Client: A lysine sits among the greasy strand residues at this site on orotidine 5'-phosphate decarboxylase from Bacillota. Here are the sequences.

Target: MNNIFIALDFENETLAWEFLNQFPEDVRPAVKIGMELFYREGPAFVEAVKAAGFTVFLDLKLYDIPNTVGHAVRNLARLDIDYLTIHTAGGVEMMQAAVAGAAEGAQSVGVQAPKLLGITQLTSFRKLQCKLPSWLKHRWQNL

Starting minibinder: MLVLVFNLKTKKLSIKDYEKDQEIDISEDGDIVLVHIKNGKPKKDKDGYLIFPLEKIEIIEEN

Computed backbone of the complex, before any changes:
């Protein structure tokens, strides 16, 4: 099983497509779309990447009051994305709202709900410990 | 130096240590291995590989 995701760290969709088009038509690796590209190119780019057959991890690390996150996830689930990050610091109520929003949004357009990934800075840095910023070390010293 | 390698024959992605010609062991328990490609064009060698130098690697574990 191949769980490698390629981060689309490009300034715009033109550069992203130049990269993606290097793969043969019958090979569509998994990709991650982050805040920079998403806020520039929006949902239409995400839909185009999904339509081209790529697995899409939308990495927005949603963190807000439960109602806001639930509504945002509902909207994002309509894009047929495969993964979406939420920040575990938001707590159980926010995460429950996200799960409900994902189901509602996906059902509204007949697609499968995205898998919601709870992220923490500890999990991300545990495997790359030599590069922790100083403010993050304080938080992890209490764990 | 770590690189992402795409084998055009097998259509397999892997992560290798370029200097040691060693594939890096990736978690098989459902973790997401997120790779960040360095700016620049990939190298294409004569044996059918696309080689992308990596900026960094992150592991995302499901909680």
């Amino acid at each position: 099983m191949n769980n490698i995701f390629i981060a689309l760290d490009f300034e715009n969709e033109t550069l992203a497509w130049e990269f993606l088009n290097q793969f043969p038509e019958d090979v569509r690796p998994a990709v991650k779309i982050g805040m920079e590209l998403f806020y520039r190119e929006g949902p239409a780019f995400v839909e185009a990447v999904k339509a081209a057959g790529f697995t899409v991890f939308l990495d927005l690390k949603l963190y807000d009051i439960p109602n806001t996150v639930g509504h945002a996830v509902r909207n994002l689930a309509r894009l047929d994305i495969d993964y979406l990050t939420i920040h575990t610091a938001g707590g159980v109520e926010m995460m429950q709202a996200a799960v409900a929003g994902a189901a509602e949004g996906a059902q509204s357009v007949g697609v499968q709900a995205p898998k919601l990934l709870g992220i923490t800075q500890l999990t991300s840095f545990r495997k790359l410990q030599c590069k922790l910023p100083s403010w993050l070390k304080h938080r992890w010293q209490n764990l | 130096m770590l690189v992402l390698v795409f084998n055009l024959k097998t259509k397999k992605l892997s992560i290798k240590d370029y200097e040691k010609d060693q594939e890096i062991d990736i978690s098989e328990d459902g973790d997401i291995v997120l790779v960040h490609i360095k700016n620049g064009k990939p190298k294409k060698d004569k044996d059918g590989y696309l080689i992308f130098p990596l900026e960094k690697i992150e592991i995302i574990e499901e909680n």

How do they meet?

Consultant: Binder residues 31 to 37 run along the target's N3 to A7, pairing backbones, with binder L34 against that lysine, K32. Other binder side chains cover target F19, F23 and V27. Every structure and verdict here comes from computer prediction, not experiment.

Client: What happens with the binder mutations L to Y at position 34, E to L at 58 and I to L at 59?

Consultant: The modelled interaction gets much weaker. Positions 58 and 59 only graze the target, whereas L34 rests on its F5, A7 and K32. Tyrosine may be too bulky there, but the mutant has no reliable placement to inspect.

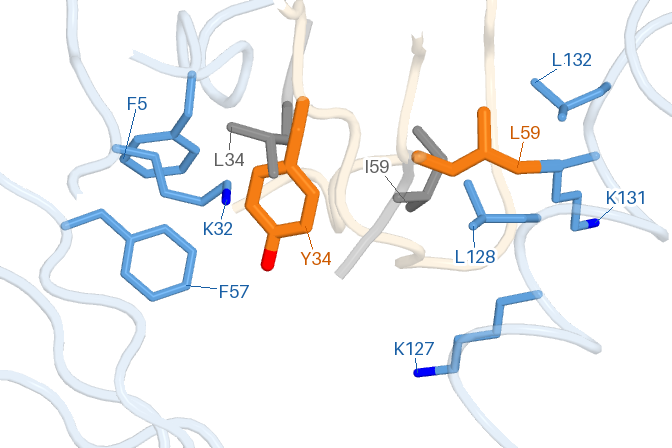
L to Y at position 34 and I to L at 59 near target F5, K32 and K127, with old side chains gray, new ones orange and target residues blue. These views use one predicted model apiece and draw its polar contacts as dashes; the text goes by what most predictions agree on, which may be fewer bonds.

Client: And V to T at position 33, V to M at 35 and P to H at 42?

Consultant: That set is predicted to be very harmful, leaving the docking uncertain. Both valines hydrogen-bond through their backbones to the target strand and touch its I4, while loop residue P42 meets target Q22. A polar threonine or longer methionine may disturb the pairing.

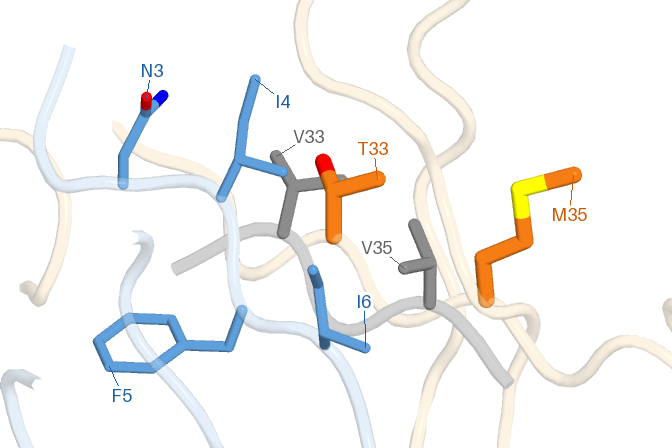
V to T at position 33 and V to M at 35 beside target N3 to I6.

Client: How about I to N at position 15, H to F at 36 and I to F at 59?

Consultant: The modelled interaction weakens sharply, and no dependable complex emerges. Asparagine is a poor substitute for I15's greasy contact with target I4, and phenylalanine cannot make H36's hydrogen bond to target D9. Either could matter.

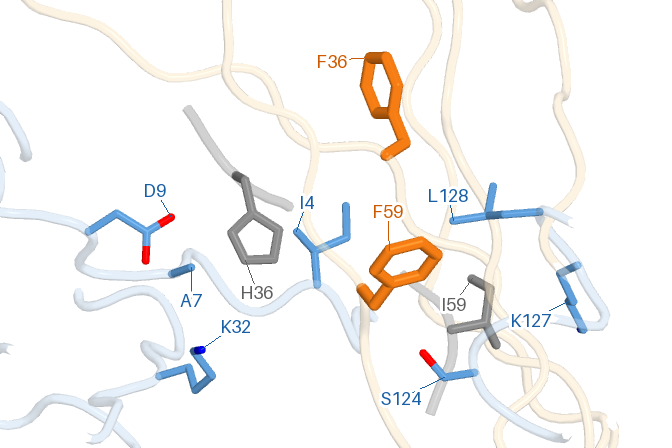
H to F at position 36 and I to F at 59, overlaid on the parent's pose near target D9 and K127.

Client: Take I to S at position 60 with E to G at 62.

Consultant: The pair is predicted to be very harmful. Near the binder's end, I60 leans on target F57, and E62 touches target L117 and forms a salt bridge with K115. Such small replacements probably surrender both holds, though the mutant's position is unresolved.

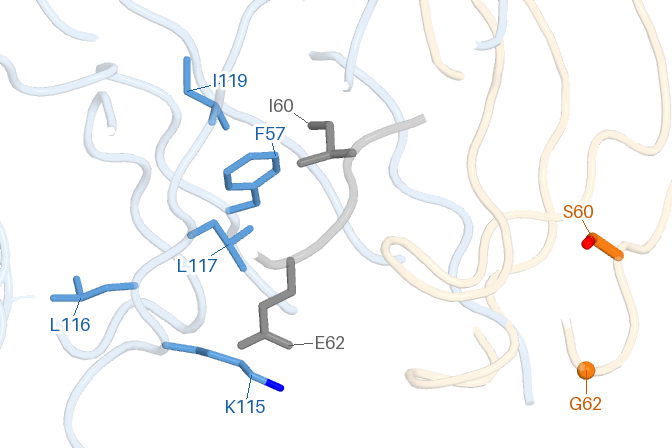
I to S at position 60 and E to G at 62, overlaid on the parent's pose near target F57, K115 and L117.

Client: What of K to M at position 11, I to M at 57 and E to R at 58?

Consultant: The modelled interaction is far weaker. Methionine 11, in the second strand, still touches target V27 but loses lysine's salt bridge to D26. Position 57 stays marginal, and R58 approaches the target's like-charged K61 as the binder moves. Both charge changes plausibly hurt.

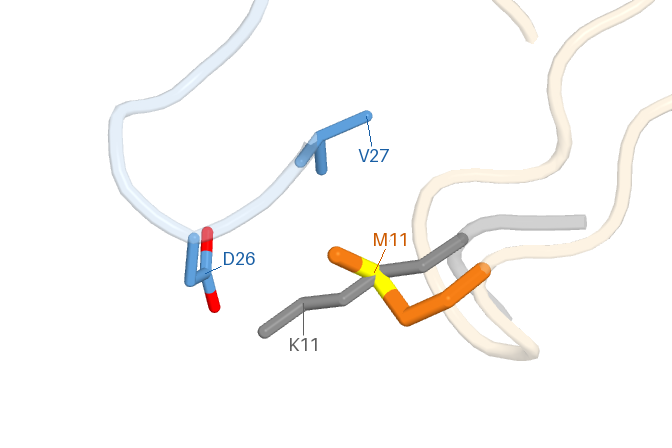
K to M at position 11 beside target D26 and V27.

Client: Suppose V to Y at position 33, I to M at 37 and E to L at 58.

Consultant: These are predicted to be very harmful, with no trustworthy arrangement. V33 touches target I4, and I37 lies against target I6 and F19. Both branched residues favor strand geometry, which their replacements may support less well.

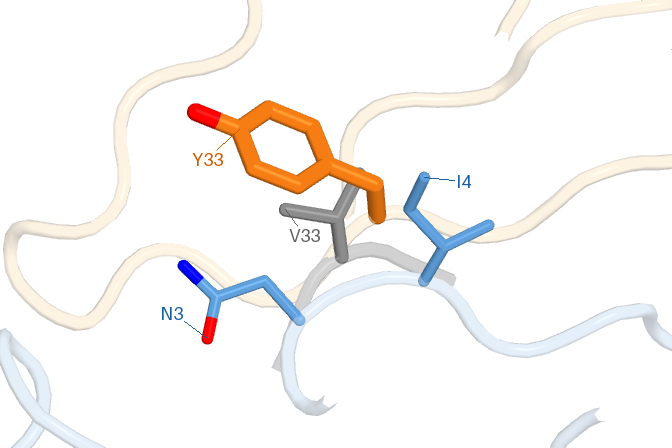
V to Y at position 33 beside target N3 and I4.

Client: And I to E at position 15 with I to V at 37?

Consultant: The modelled interaction becomes much weaker, and the binder finds no convincing position. Glutamate would bring a charge to target I4, while valine has less reach toward target I6 and F19. I cannot separate those effects.

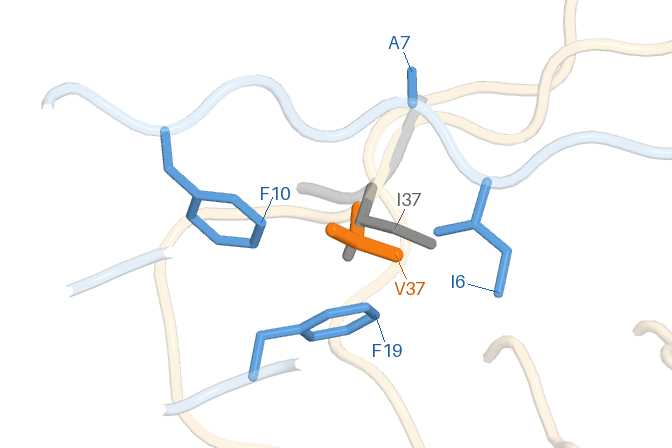
I to V at position 37 near target I6 and F19.

Client: What about L to E at position 34, I to F at 37 and F to V at 52?

Consultant: The combination is predicted to be very harmful. E34 gains a salt bridge to target K32, but leaves F5 and A7 and nears the negative D59. F37 keeps target F19 but loses I6, and V52, in the sixth strand, loses target F19 and F23. The binder also slips off target P24. One salt bridge apparently cannot repay so much lost packing.

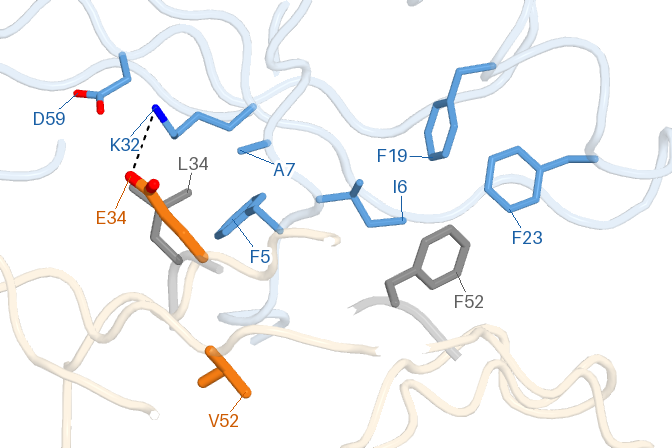
L to E at position 34 and F to V at 52 near target F19, F23, K32 and D59.

Client: Consider F to Y at position 6, S to D at 27 and F to R at 52.

Consultant: The modelled interaction gets far weaker, without a credible complex. Loop residue S27 has no lasting contact, but F6 covers target F23, P24 and V27, and F52 covers F19 and F23. A hydroxyl and a charge probably suit that oily patch poorly.

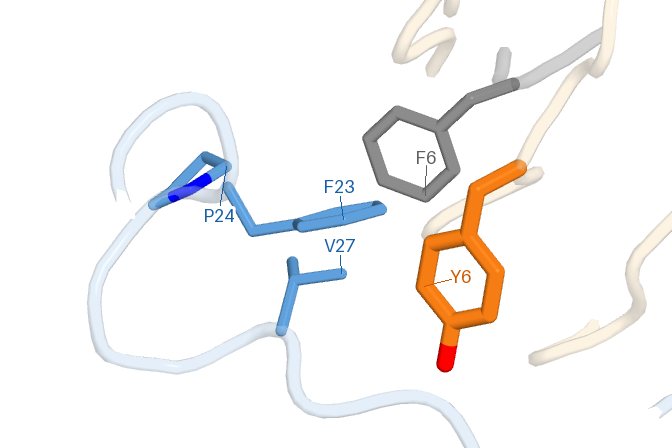
F to Y at position 6 beside target F23, P24 and V27.

Client: How do D to Q at position 31, V to A at 35 and E to G at 61 fare?

Consultant: They are predicted to be very harmful, and the placement is unclear. D31 bonds to target N3 through backbone, and E61 has no regular partner. Alanine may be too small to replace V35 against target I4 and I6.

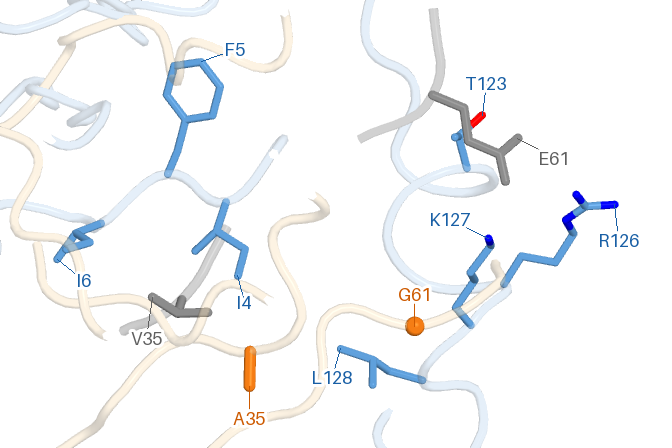
V to A at position 35 and E to G at 61, overlaid on the parent's pose near target I4, I6 and R126.

Client: And F to L at position 6, L to F at 13 and D to I at 31?

Consultant: The modelled interaction gets stronger, so this becomes the parent sequence. In the second strand, L13 only skims the target, whereas F13 settles on its F23, V27 and P29. L6 keeps just V27, so the aromatic coverage seems to change hands. I31 retains the backbone bond to target N3, and binder I26 now reaches N3 and I4 in a shifted pose. No mutation earns the credit alone.

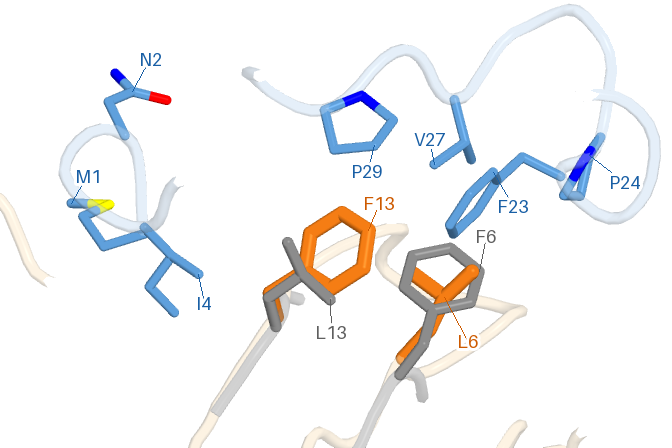
L to F at position 13 and F to L at 6 near target F23, V27 and P29.

Client: From there, what about L to V at position 6 and E to D at 62?

Consultant: Together they are predicted to be very harmful. The binder moves, V6 trades target V27 for F23, and D62 loses both target K115 and L117. The shorter side chains may lack the necessary reach.

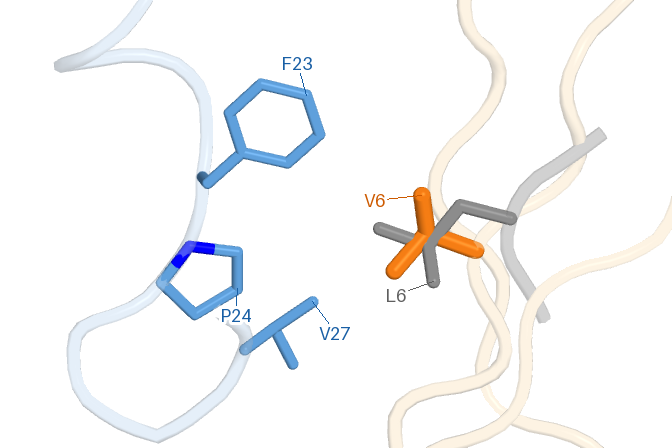
L to V at position 6 near target F23 and V27.

Client: Take I to V at position 26, I to T at 59 and E to I at 62.

Consultant: This mutant is predicted to be harmless, but no better, so the parent stays. Loop residue V26 preserves the contacts with target N3 and I4, and T59 gives up only a glancing touch. I62 keeps target L117 without the K115 salt bridge, suggesting that bridge is dispensable here.

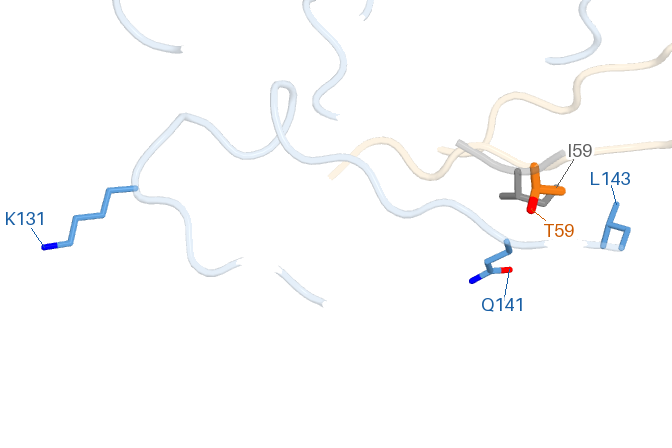
I to T at position 59 near target K131, Q141 and L143.

Client: And L to V at position 34 with G to P at 40?

Consultant: The pair is predicted to be helpful and joins the parent sequence. V34 keeps target K32 and exchanges F5 and A7 for F57. Where loop glycine had no stable contact, P40 meets target F10 and makes a backbone hydrogen bond to Q22. In the adjusted pose, binder L6 gains target F23 while binder P42 leaves Q22. Proline may also stiffen the loop.

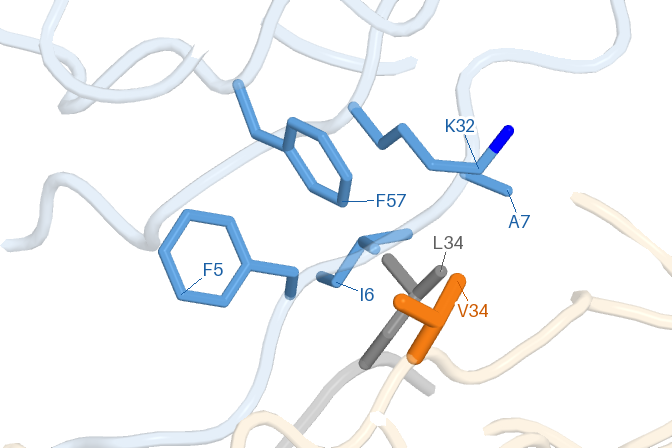
L to V at position 34 near target F5, K32 and F57.

Client: What about I to V at position 15, V to H at 35 and E to N at 61?

Consultant: The modelled interaction weakens greatly. V15 scarcely reaches target I4, and position 61 remains free. H35 abandons the backbone pairing and target I4 and I6 for A7 and D9. Binder I31 takes over I32's contacts with target F5 and Y83, suggesting that the strand slips by one residue.

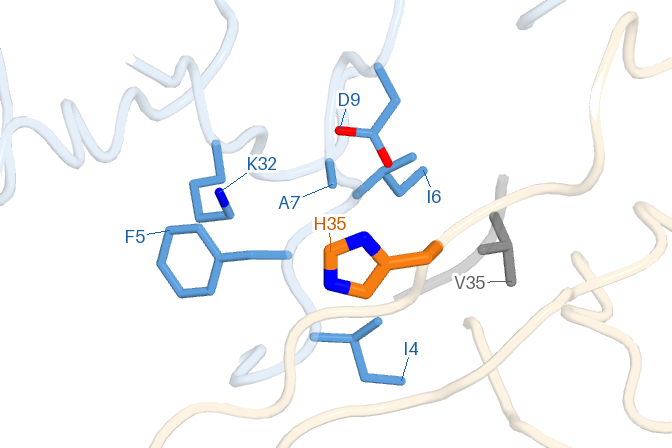
V to H at position 35 near target I4, I6, A7 and D9.

Client: Suppose F to E at position 52, E to K at 61 and E to I at 62.

Consultant: That is predicted to be very harmful. E52 loses target F19 and F23 as the binder shifts, K61 finds no partner, and I62 keeps L117 but not K115. Since I62 is tolerated in an earlier mutant, the lost aromatic ring is my main suspect.

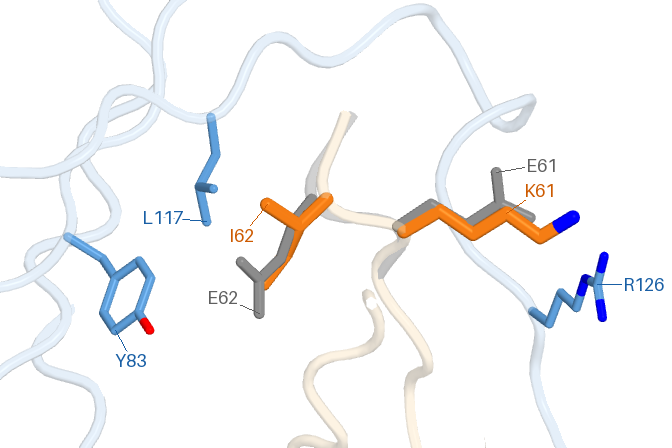
E to K at position 61 and E to I at 62 near target Y83, L117 and R126, with the old binder overlaid on the new pose.

Client: And L to I at position 4 with V to L at 34?

Consultant: The modelled interaction gets weaker. The first-strand isoleucine touches target I4 and I6, just as leucine does. L34 regains target F5 and A7 but loses F57. This hints that valine fits better, although position 4 could contribute.

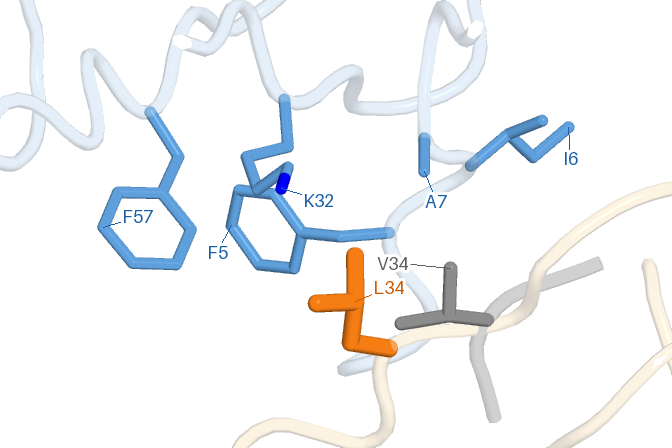
V to L at position 34 near target F5, A7, K32 and F57.

Client: How about V to Q at position 35 and L to Y at 50?

Consultant: They are predicted to be very harmful, with no reliable docking. L50, in the sixth strand, merely brushes target Q22. Glutamine would put a polar group where V35 meets target I4 and I6, the likelier problem.

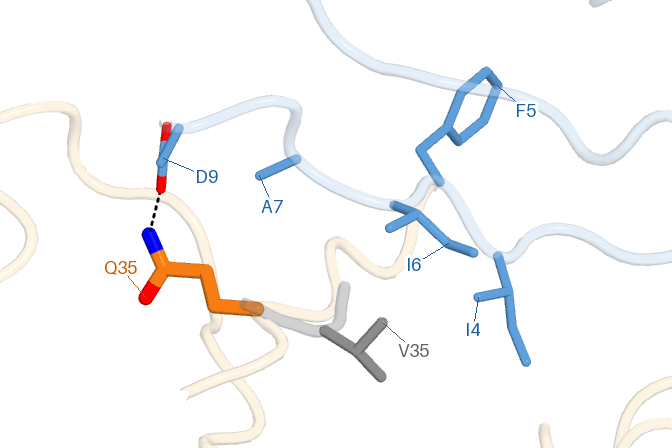
V to Q at position 35 near target I4 and I6.

Client: Which design comes out best?

Consultant: The one carrying L6, F13, I31, V34 and P40. Its modelled interaction is much stronger than at the start, and the interface is confidently predicted.

Final sequence: MLVLVLNLKTKKFSIKDYEKDQEIDISEDGIIVVVHIKNPKPKKDKDGYLIFPLEKIEIIEEN

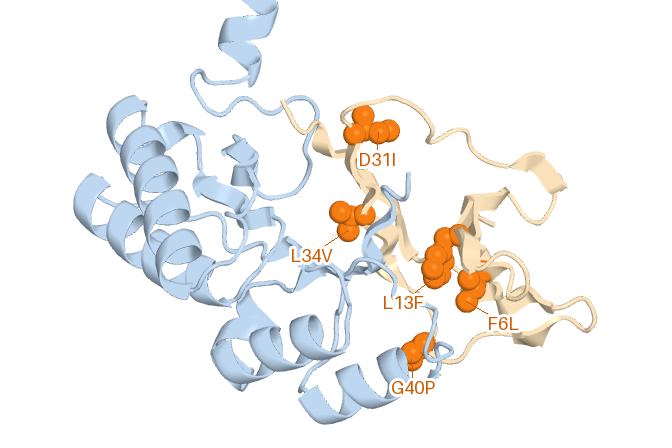
The final complex, with the target pale blue, the binder pale orange and side chains that differ from the start as orange spheres.

Client: So what does this target want?

Consultant: The predictions favor a binder strand paired with target N3, F5 and A7, with compact valines at 33, 34 and 35, H36 toward target D9, and I37 against I6 and F19. They favor greasy side chains at binder positions 4, 15 and 26 around target I4, and L6, F13 and F52 over the patch around target F23. Binder P40 meets target F10, I60 covers F57, K11 pairs with D26, and position 62 seems to need enough reach for L117.

They disfavor polar or charged replacements on those oily surfaces and bulky ones in the paired strand. Every mutant that replaces V35 fares much worse, though all these preferences are inferred from mutations made in combination.